Designing a minibinder for a Shewanella response regulator receiver domain

The binder covered a surface formed by two helices and neighboring loops of the target, a response regulator receiver domain from Shewanella. Exposed nonpolar side chains lay there alongside acidic and other polar groups. Every structure and binding verdict here came from computation, and none from experiment.

Target sequence: MSNILIVDDDVDFSEALLDSLSMLLSHYQFISCGESTQVFDLIYSLPVSLVITDMVMPDVEGIEIITRLKQDCPNIPIIAMSGGGRVGGSNYLILADALGTDAIFDKPLSVLDMSRKIEELLGSS

Starting binder, 72 residues: QLSPEERGLRAIINYALSMGLSPKEAEKKFDEIAGILKQIMIEEHGEDPDMDKMIKEAKEELKKKLKEQAKQ

This is the structural model for those sequences.
Amino acid sequence: MSNILIVDDDVDFSEALLDSLSMLLSHYQFISCGESTQVFDLIYSLPVSLVITDMVMPDVEGIEIITRLKQDCPNIPIIAMSGGGRVGGSNYLILADALGTDAIFDKPLSVLDMSRKIEELLGSS
Amino acid sequence: QLSPEERGLRAIINYALSMGLSPKEAEKKFDEIAGILKQIMIEEHGEDPDMDKMIKEAKEELKKKLKEQAKQ
């Protein structure tokens, strides 16, 4: 079973995204997480194939998640999300790119576009 | 009790060390990412007069760890 983590401290957003992606990609198991310890507990206990994480989380938690994934699990693709808008939002996307994430989505995002990126990254080819 | 800036800089150090880059490239990667973090922190929290000092100290820690890594 291929598990995909959605990491966002906005529970309502993450559950809505989980529901939409599950409908579009019914052969994956989507799991929502609110914080970094939960993410790594799951990665060490389940076969996680991809992580979707918000960059705009309390303090620098998004940075810590991405950097640790690149250290410990370099083969897991990472999709970064950022709450859109101003120069601050643009800097989070630049940061995600500099940290080597595999795709970047600005909020509000197209769930259809994200679902296609997920399939591309997981190698449906 | 590290500040968000200090936690971010520590994560960047660990990332730069993990990339298998030459010391020069790891320092360049650190400079790039730390600069972006600084800009984000300014926009969210305003100028921090200690931010440049924290970046300098974090870069010296990176250099020390790169030297230790090269001995192994």
């Amino acid at each position: 079973m291929s598990n995909i983590l959605i990491v966002d401290d906005d529970v309502d957003f993450s559950e809505a995204l989980l529901d939409s992606l599950s409908m579009l990609l019914s052969h994956y198991q989507f799991i929502s997480c609110g914080e970094s310890t939960q993410v790594f507990d799951l990665i060490y206990s389940l076969p996680v194939s991809l992580v979707i994480t918000d960059m705009v989380m309390p303090d620098v938690e998004g940075i810590e998640i991405i950097t640790r994934l690149k250290q410990d699990c370099p083969n897991i693709p990472i999709i970064a999300m950022s709450g859109g808008g101003r120069v601050g939002g643009s800097n989070y996307l630049i940061l995600a790119d500099a940290l080597g994430t595999d795709a970047i989505f600005d909020k509000p995002l197209s769930v259809l576009d994200m679902s296609r990126k997920i399939e591309e990254l997981l190698g449906s080819s | 009790q590290l500040s968000p800036e200090e936690r971010g800089l520590r994560a960047i150090i660990n990332y730069a060390l993990s990339m298998g880059l030459s010391p020069k490239e790891a320092e360049k990667k650190f400079d790039e990412i730390a600069g972006i973090l600084k800009q984000i922190m300014i926009e969210e929290h305003g100028e921090d007069p200690d931010m440049d000092k924290m970046i300098k100290e974090a870069k010296e820690e990176l250099k020390k760890k790169l030297k230790e890594q090269a001995k192994q």

On binder helix 1, P4 and R7 met target D59, with R7 forming salt bridges to both D59 and E64. Binder A11, Y15 and S18 followed the target helix from E64 to Q71. On binder helix 2, I33, I36 and I40 covered the target stretch from N91 to L99, while E43 and E44 hydrogen-bonded to target N91 and Y92.

Each candidate was made from, and compared with, the best design so far, called the parent. All mutations were in the binder, and all residues mentioned with numbers above 50 belong to the target.

Candidate 1. Carrying N14E and Y15F on helix 1, the binder was predicted to attach about as firmly as the parent, which was retained. F15 kept the packing against target T67, K70 and L99 but, lacking a hydroxyl, lost the hydrogen bond to the L99 backbone. Position 14 went from grazing Q71 to making a backbone hydrogen bond with it. Either the hydroxyl mattered little or the changes offset each other.

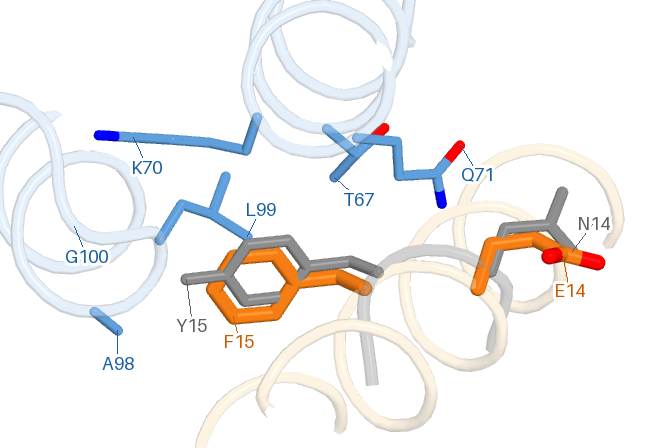
Y15F and N14E near target T67, K70, Q71 and L99, with old side chains gray, new ones orange and target residues blue. In every panel, a dashed line is a polar contact in that particular model; a bond that most other predictions lack is treated as absent in the text.

Candidate 2. Introduced into helix 1, P4V and A11K lowered the predicted affinity. V4 only brushed target D59, where proline had packed, and V60. K11 traded T67 for V60 and I63 while still touching E64, and binder R7 lost its salt bridge to E64. Lysine may have placed its charge awkwardly beside those nonpolar residues, though the weaker contact at position 4 could also have contributed.

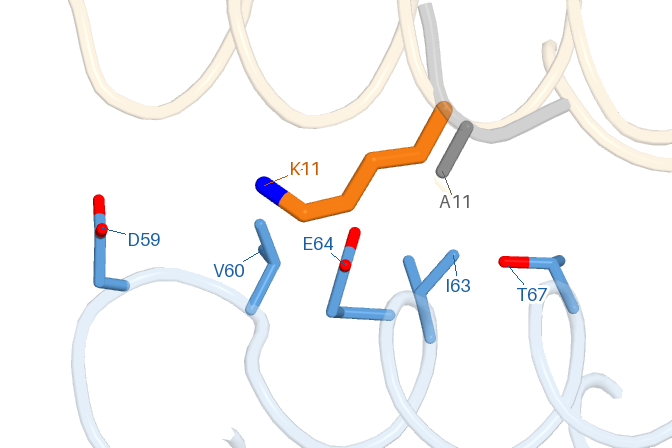
A11K beside target V60, I63, E64 and T67.

Candidate 3. A11V and I36L were evaluated together, and the computed call was strongly unfavorable. V11 still met target E64 and T67, L36 still met I94 and L95, and binder R7 even gained a hydrogen bond to the D59 backbone. These contacts did not explain the drop.

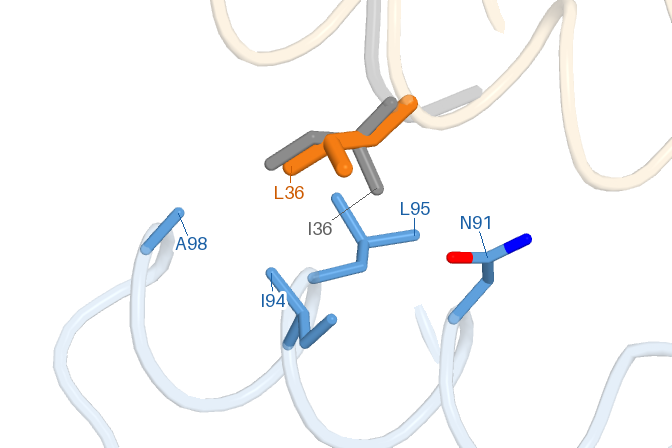
I36L beside target N91, I94, L95 and A98.

Candidate 4. The predicted binding verdict on A11E with E32D was much worse. E11 hydrogen-bonded to target T67 but set its negative charge close to E64, making repulsion a plausible cause. Binder R7 lost its E64 salt bridge and packed against D59. On helix 2, the shorter D32 gave up a faint contact with A98.

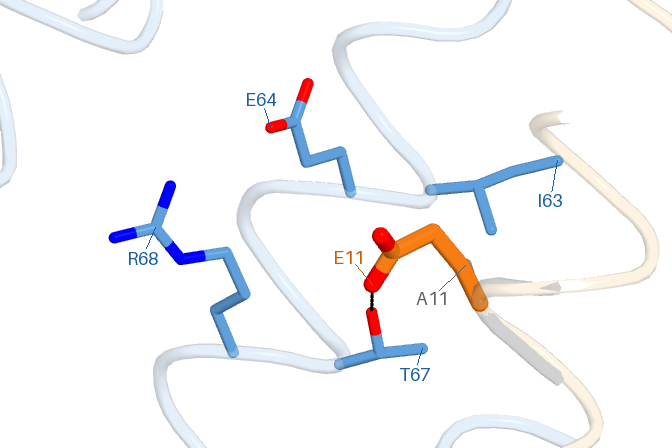
A11E beside target I63, E64, T67 and R68.

Candidate 5. With A11H and E32I, the binder was expected to hold the target less firmly. Histidine kept alanine's partners, target E64 and T67, so its extra bulk reached nothing new. Binder R7 again lost its bridge to E64, and I32 made no lasting contact. Nothing evident made up for these losses.

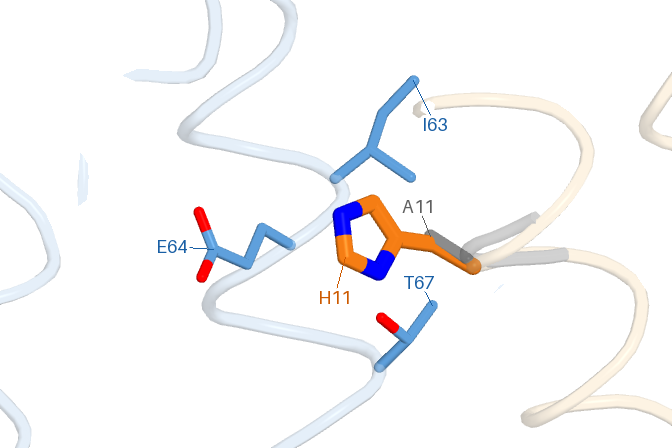
A11H beside target I63, E64 and T67.

Candidate 6. N14D and I40R sharply compromised the predicted affinity, and the binder could not be placed reliably on the target. N14 had only skimmed target Q71, whereas I40, on helix 2, had rested against N91, Y92 and L95. A long, charged side chain in that largely nonpolar site was the likelier cause.

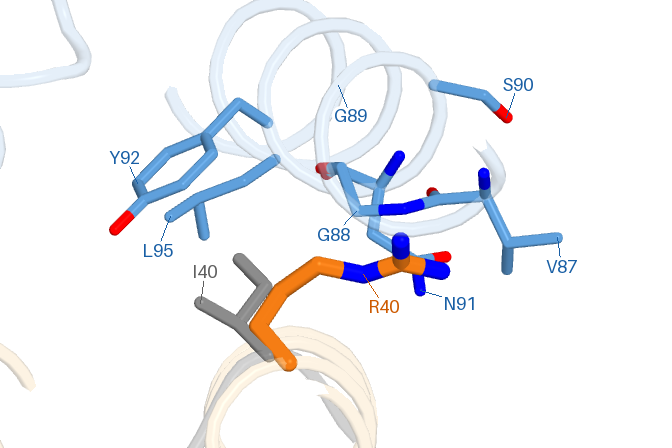
I40R, with the variant laid onto the parent's pose, near target N91, Y92 and L95.

Candidate 7. For S18E with E44K, the computed call was heavily unfavorable. E18 touched target Q71 as serine had. K44 kept a hydrogen bond to Y92 but no longer packed against it. That lost packing, or the altered charges, may have mattered, but the modest contact changes hardly accounted for so large a fall.

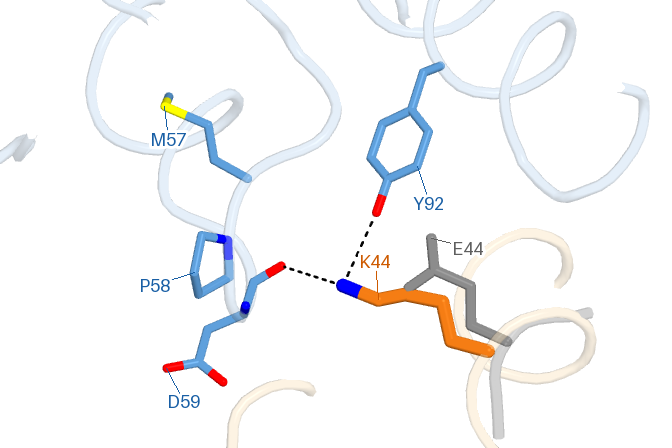
E44K beside target M57, D59 and Y92.

Candidate 8. Predicted binding with N14Q and I36K worsened greatly. Q14 remained at the fringe, just reaching target Q71. K36 kept isoleucine's partners, I94 and L95, and added A98. All three were nonpolar, so the wider contact probably came at the price of partly shielding a charge from water.

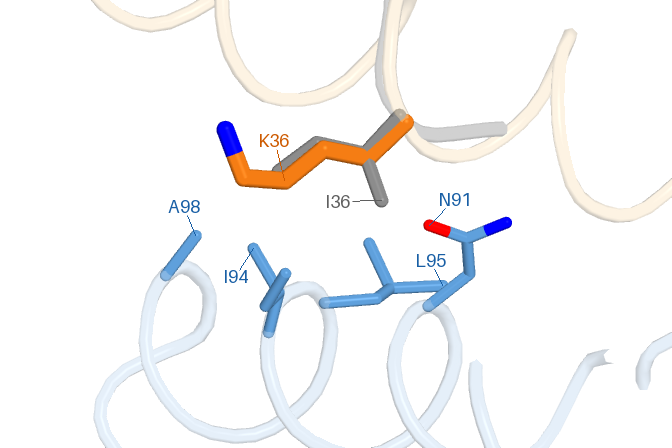
I36K beside target N91, I94, L95 and A98.

Candidate 9. Carrying N14R and I33Q, the binder was predicted to attach far less firmly, with no dependable binding arrangement. I33, on helix 2, had covered target A98 and L99, which offered no side-chain hydrogen-bond partners for glutamine. That mismatch seemed a stronger suspect than the peripheral position 14, although neither mutation was tested alone.

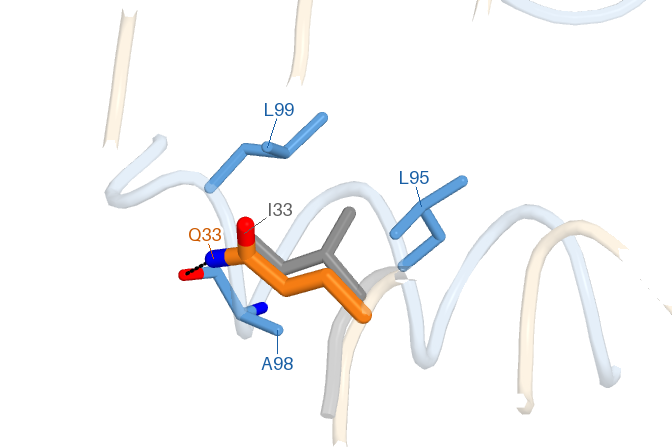
I33Q near target L95, A98 and L99.

Candidate 10. Introduced together, P4Y and S18Q reduced the modelled affinity. Y4 lay against target D59 as proline had, and Q18 kept the contact with Q71 while adding a hydrogen bond. The contacts left the decline unexplained, but showed that an extra hydrogen bond need not improve a design.

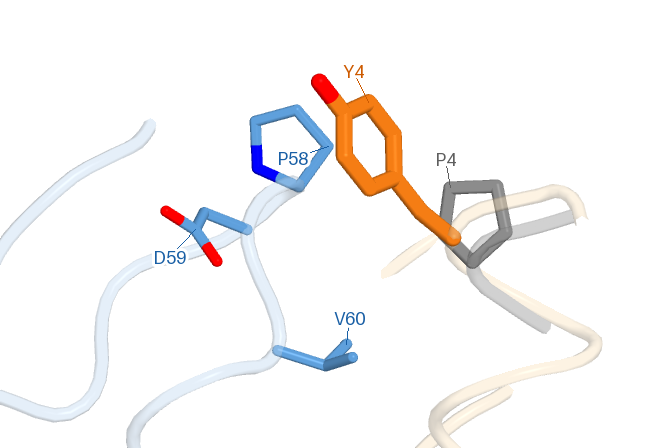
P4Y beside target P58, D59 and V60.

Candidate 11. I40R was evaluated with E43L, and the prediction was strongly unfavorable, with the binder's placement uncertain. Arginine again replaced the isoleucine facing target N91, Y92 and L95. Leucine also removed the carboxylate of E43, a residue that had hydrogen-bonded to N91 and touched V87. A second such result with I40R strengthened the suspicion against charge at position 40.

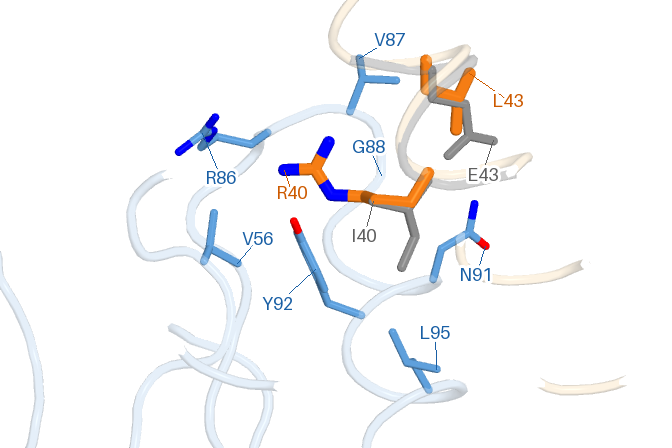
I40R and E43L near target V87, N91, Y92 and L95.

Candidate 12. The computed verdict on I33R with M41L was much worse, and no trustworthy complex emerged. M41 had only grazed target V60, while I33 had packed against A98 and L99. As with glutamine, a polar group probably suited this nonpolar patch poorly.

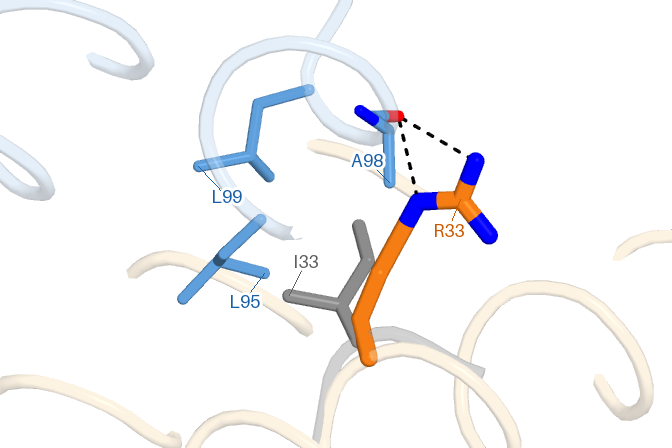
I33R near target L95, A98 and L99.

Candidate 13. With L37P and I40L, the binder was expected to attach far more weakly, and its position was unresolved. L37 had lightly touched target V60 and I63, and I40 had met N91, Y92 and L95. Proline lacks the backbone NH that a helix needs and may have distorted helix 2, so little could be concluded about leucine at position 40.

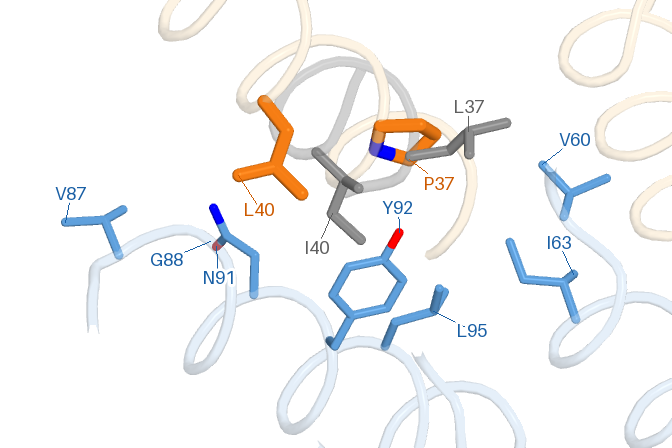
I40L and L37P, with the variant laid onto the parent's pose, near target V60, I63, Y92 and L95.

Candidate 14. A11Y and Y15F improved the predicted affinity, and this candidate became the parent. Y11 packed against target V60 and E64, where alanine had met E64 and T67. F15 kept its packing but lost the hydrogen bond to L99, and binder K29 gained one to the A98 backbone. Since Y15F had appeared in a neutral pair, Y11 was the likelier source of the gain, perhaps by reaching V60 without lysine's charge. Binder R7 lost its E64 bridge here too, so that loss alone was a poor explanation for earlier declines.

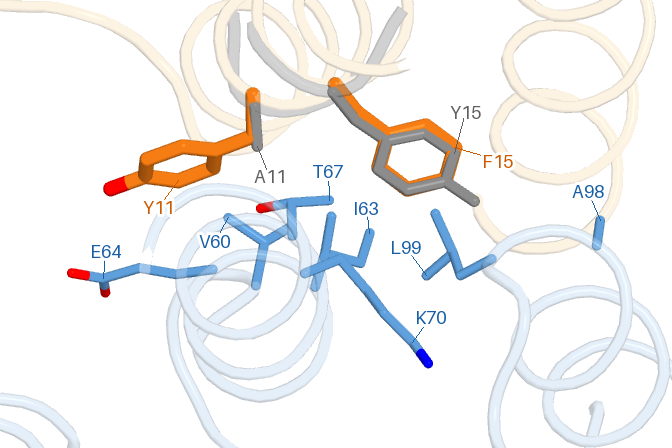
A11Y and Y15F beside target V60, E64, T67, K70 and L99.

Candidate 15. For R7Y with E44Y, the computed call was strongly unfavorable. The binder adopted a different pose, with Y7 against target Q71 and Y44 touching E61 and hydrogen-bonding to the M57 backbone. Both the R7 salt bridge to D59 and the E44 hydrogen bond to Y92 were gone, suggesting that one or both had helped orient the binder.

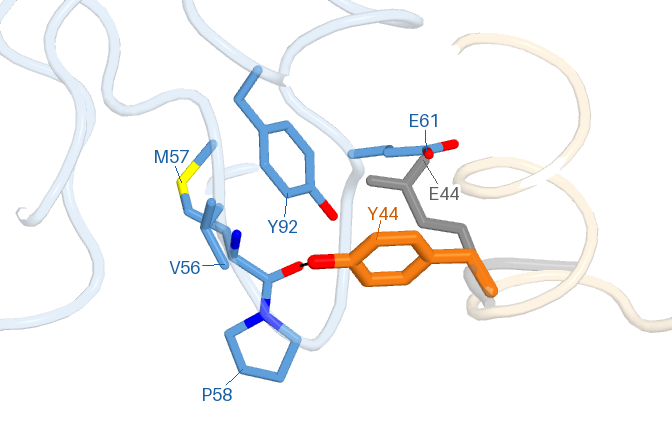
E44Y, with the old binder laid onto the new pose, near target M57, E61 and Y92.

Candidate 16. The predicted verdict on M19Q with I33L was improved binding, and both mutations passed into the new parent. In a binder loop, Q19 just reached target K70, where methionine had made no lasting contact. L33 covered A98 and L99 as isoleucine had, keeping the site nonpolar. Leucine may have fitted more comfortably, but the contacts did not reveal which mutation helped.

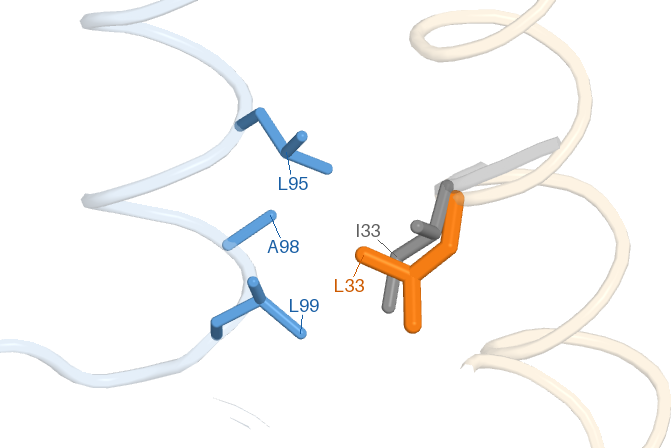
I33L beside target L95, A98 and L99.

Candidate 17. Carrying R7M and E44Q, the binder was predicted to attach much less firmly, and its pose shifted. M7 lay against target T67 instead of pairing with D59. Q44 left Y92, touching V60 and hydrogen-bonding to the M55 and V60 backbones. Binder Y11 moved from V60, I63 and E64 to K70, while P4 met E64 and I12 met L95. Again, removing these two charges together apparently unsettled the alignment.

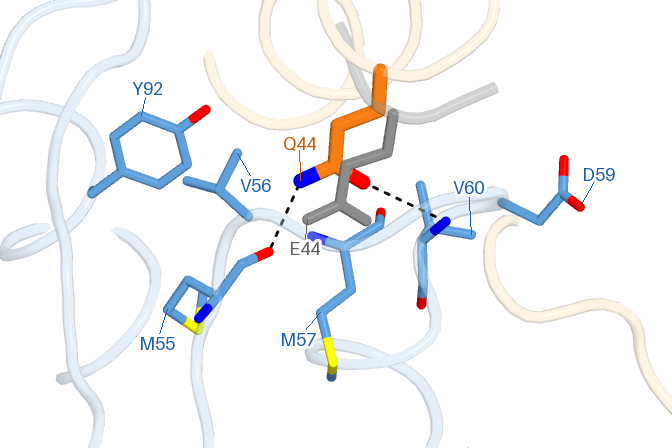
E44Q, with the old binder laid onto the new pose, near target M55, V60 and Y92.

Candidate 18. Introduced into helix 2, I40Q and E43Y lowered the modelled affinity. Q40 kept contact with target N91 and Y92 and hydrogen-bonded to N91, but lost L95. Y43 rested against V87 and G88, giving up glutamate's hydrogen bond to N91. Binder L33 newly touched L95, which perhaps did not replace the cover isoleucine had provided.

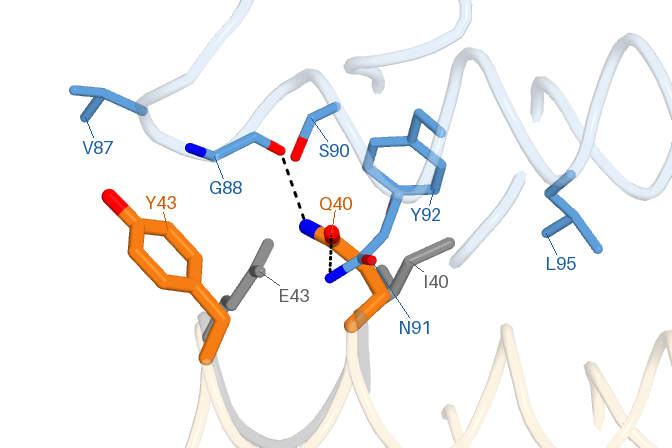
I40Q and E43Y beside target V87, G88, N91, Y92 and L95.

The best design was candidate 16, which carried A11Y, Y15F, M19Q and I33L. It had a confidently modelled interface and was predicted to bind far better than the starting binder.

Final sequence: QLSPEERGLRYIINFALSQGLSPKEAEKKFDELAGILKQIMIEEHGEDPDMDKMIKEAKEELKKKLKEQAKQ

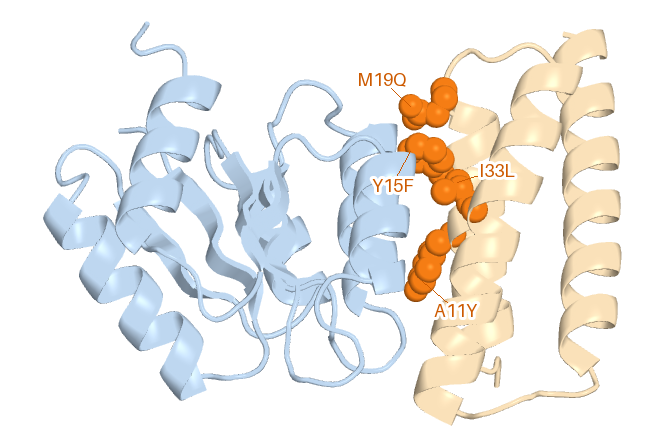
The whole final complex, with the target pale blue, the binder pale orange and side chains that differ from the start as orange spheres.

Because mutations came in pairs, preferences at single positions remained inferences. On binder helix 1, the predictions favored tyrosine at 11, which in the final model spanned target V60, I63, E64 and T67, and an aromatic ring at 15 against T67, K70 and L99. Serine sufficed at 18, beside Q71.

On helix 2, they favored aliphatic side chains over the target's I94, L95, A98 and L99 patch: leucine at 33 and isoleucine at 36 and 40. Polar contacts framed this packing, with binder R7 paired to target D59, K29 to the A98 backbone, E43 to N91 and E44 to Y92.

The predictions argued against charged or polar residues at 33, 36 and 40, an acid at 11 beside target E64, proline within helix 2, and replacing R7 and E44 together.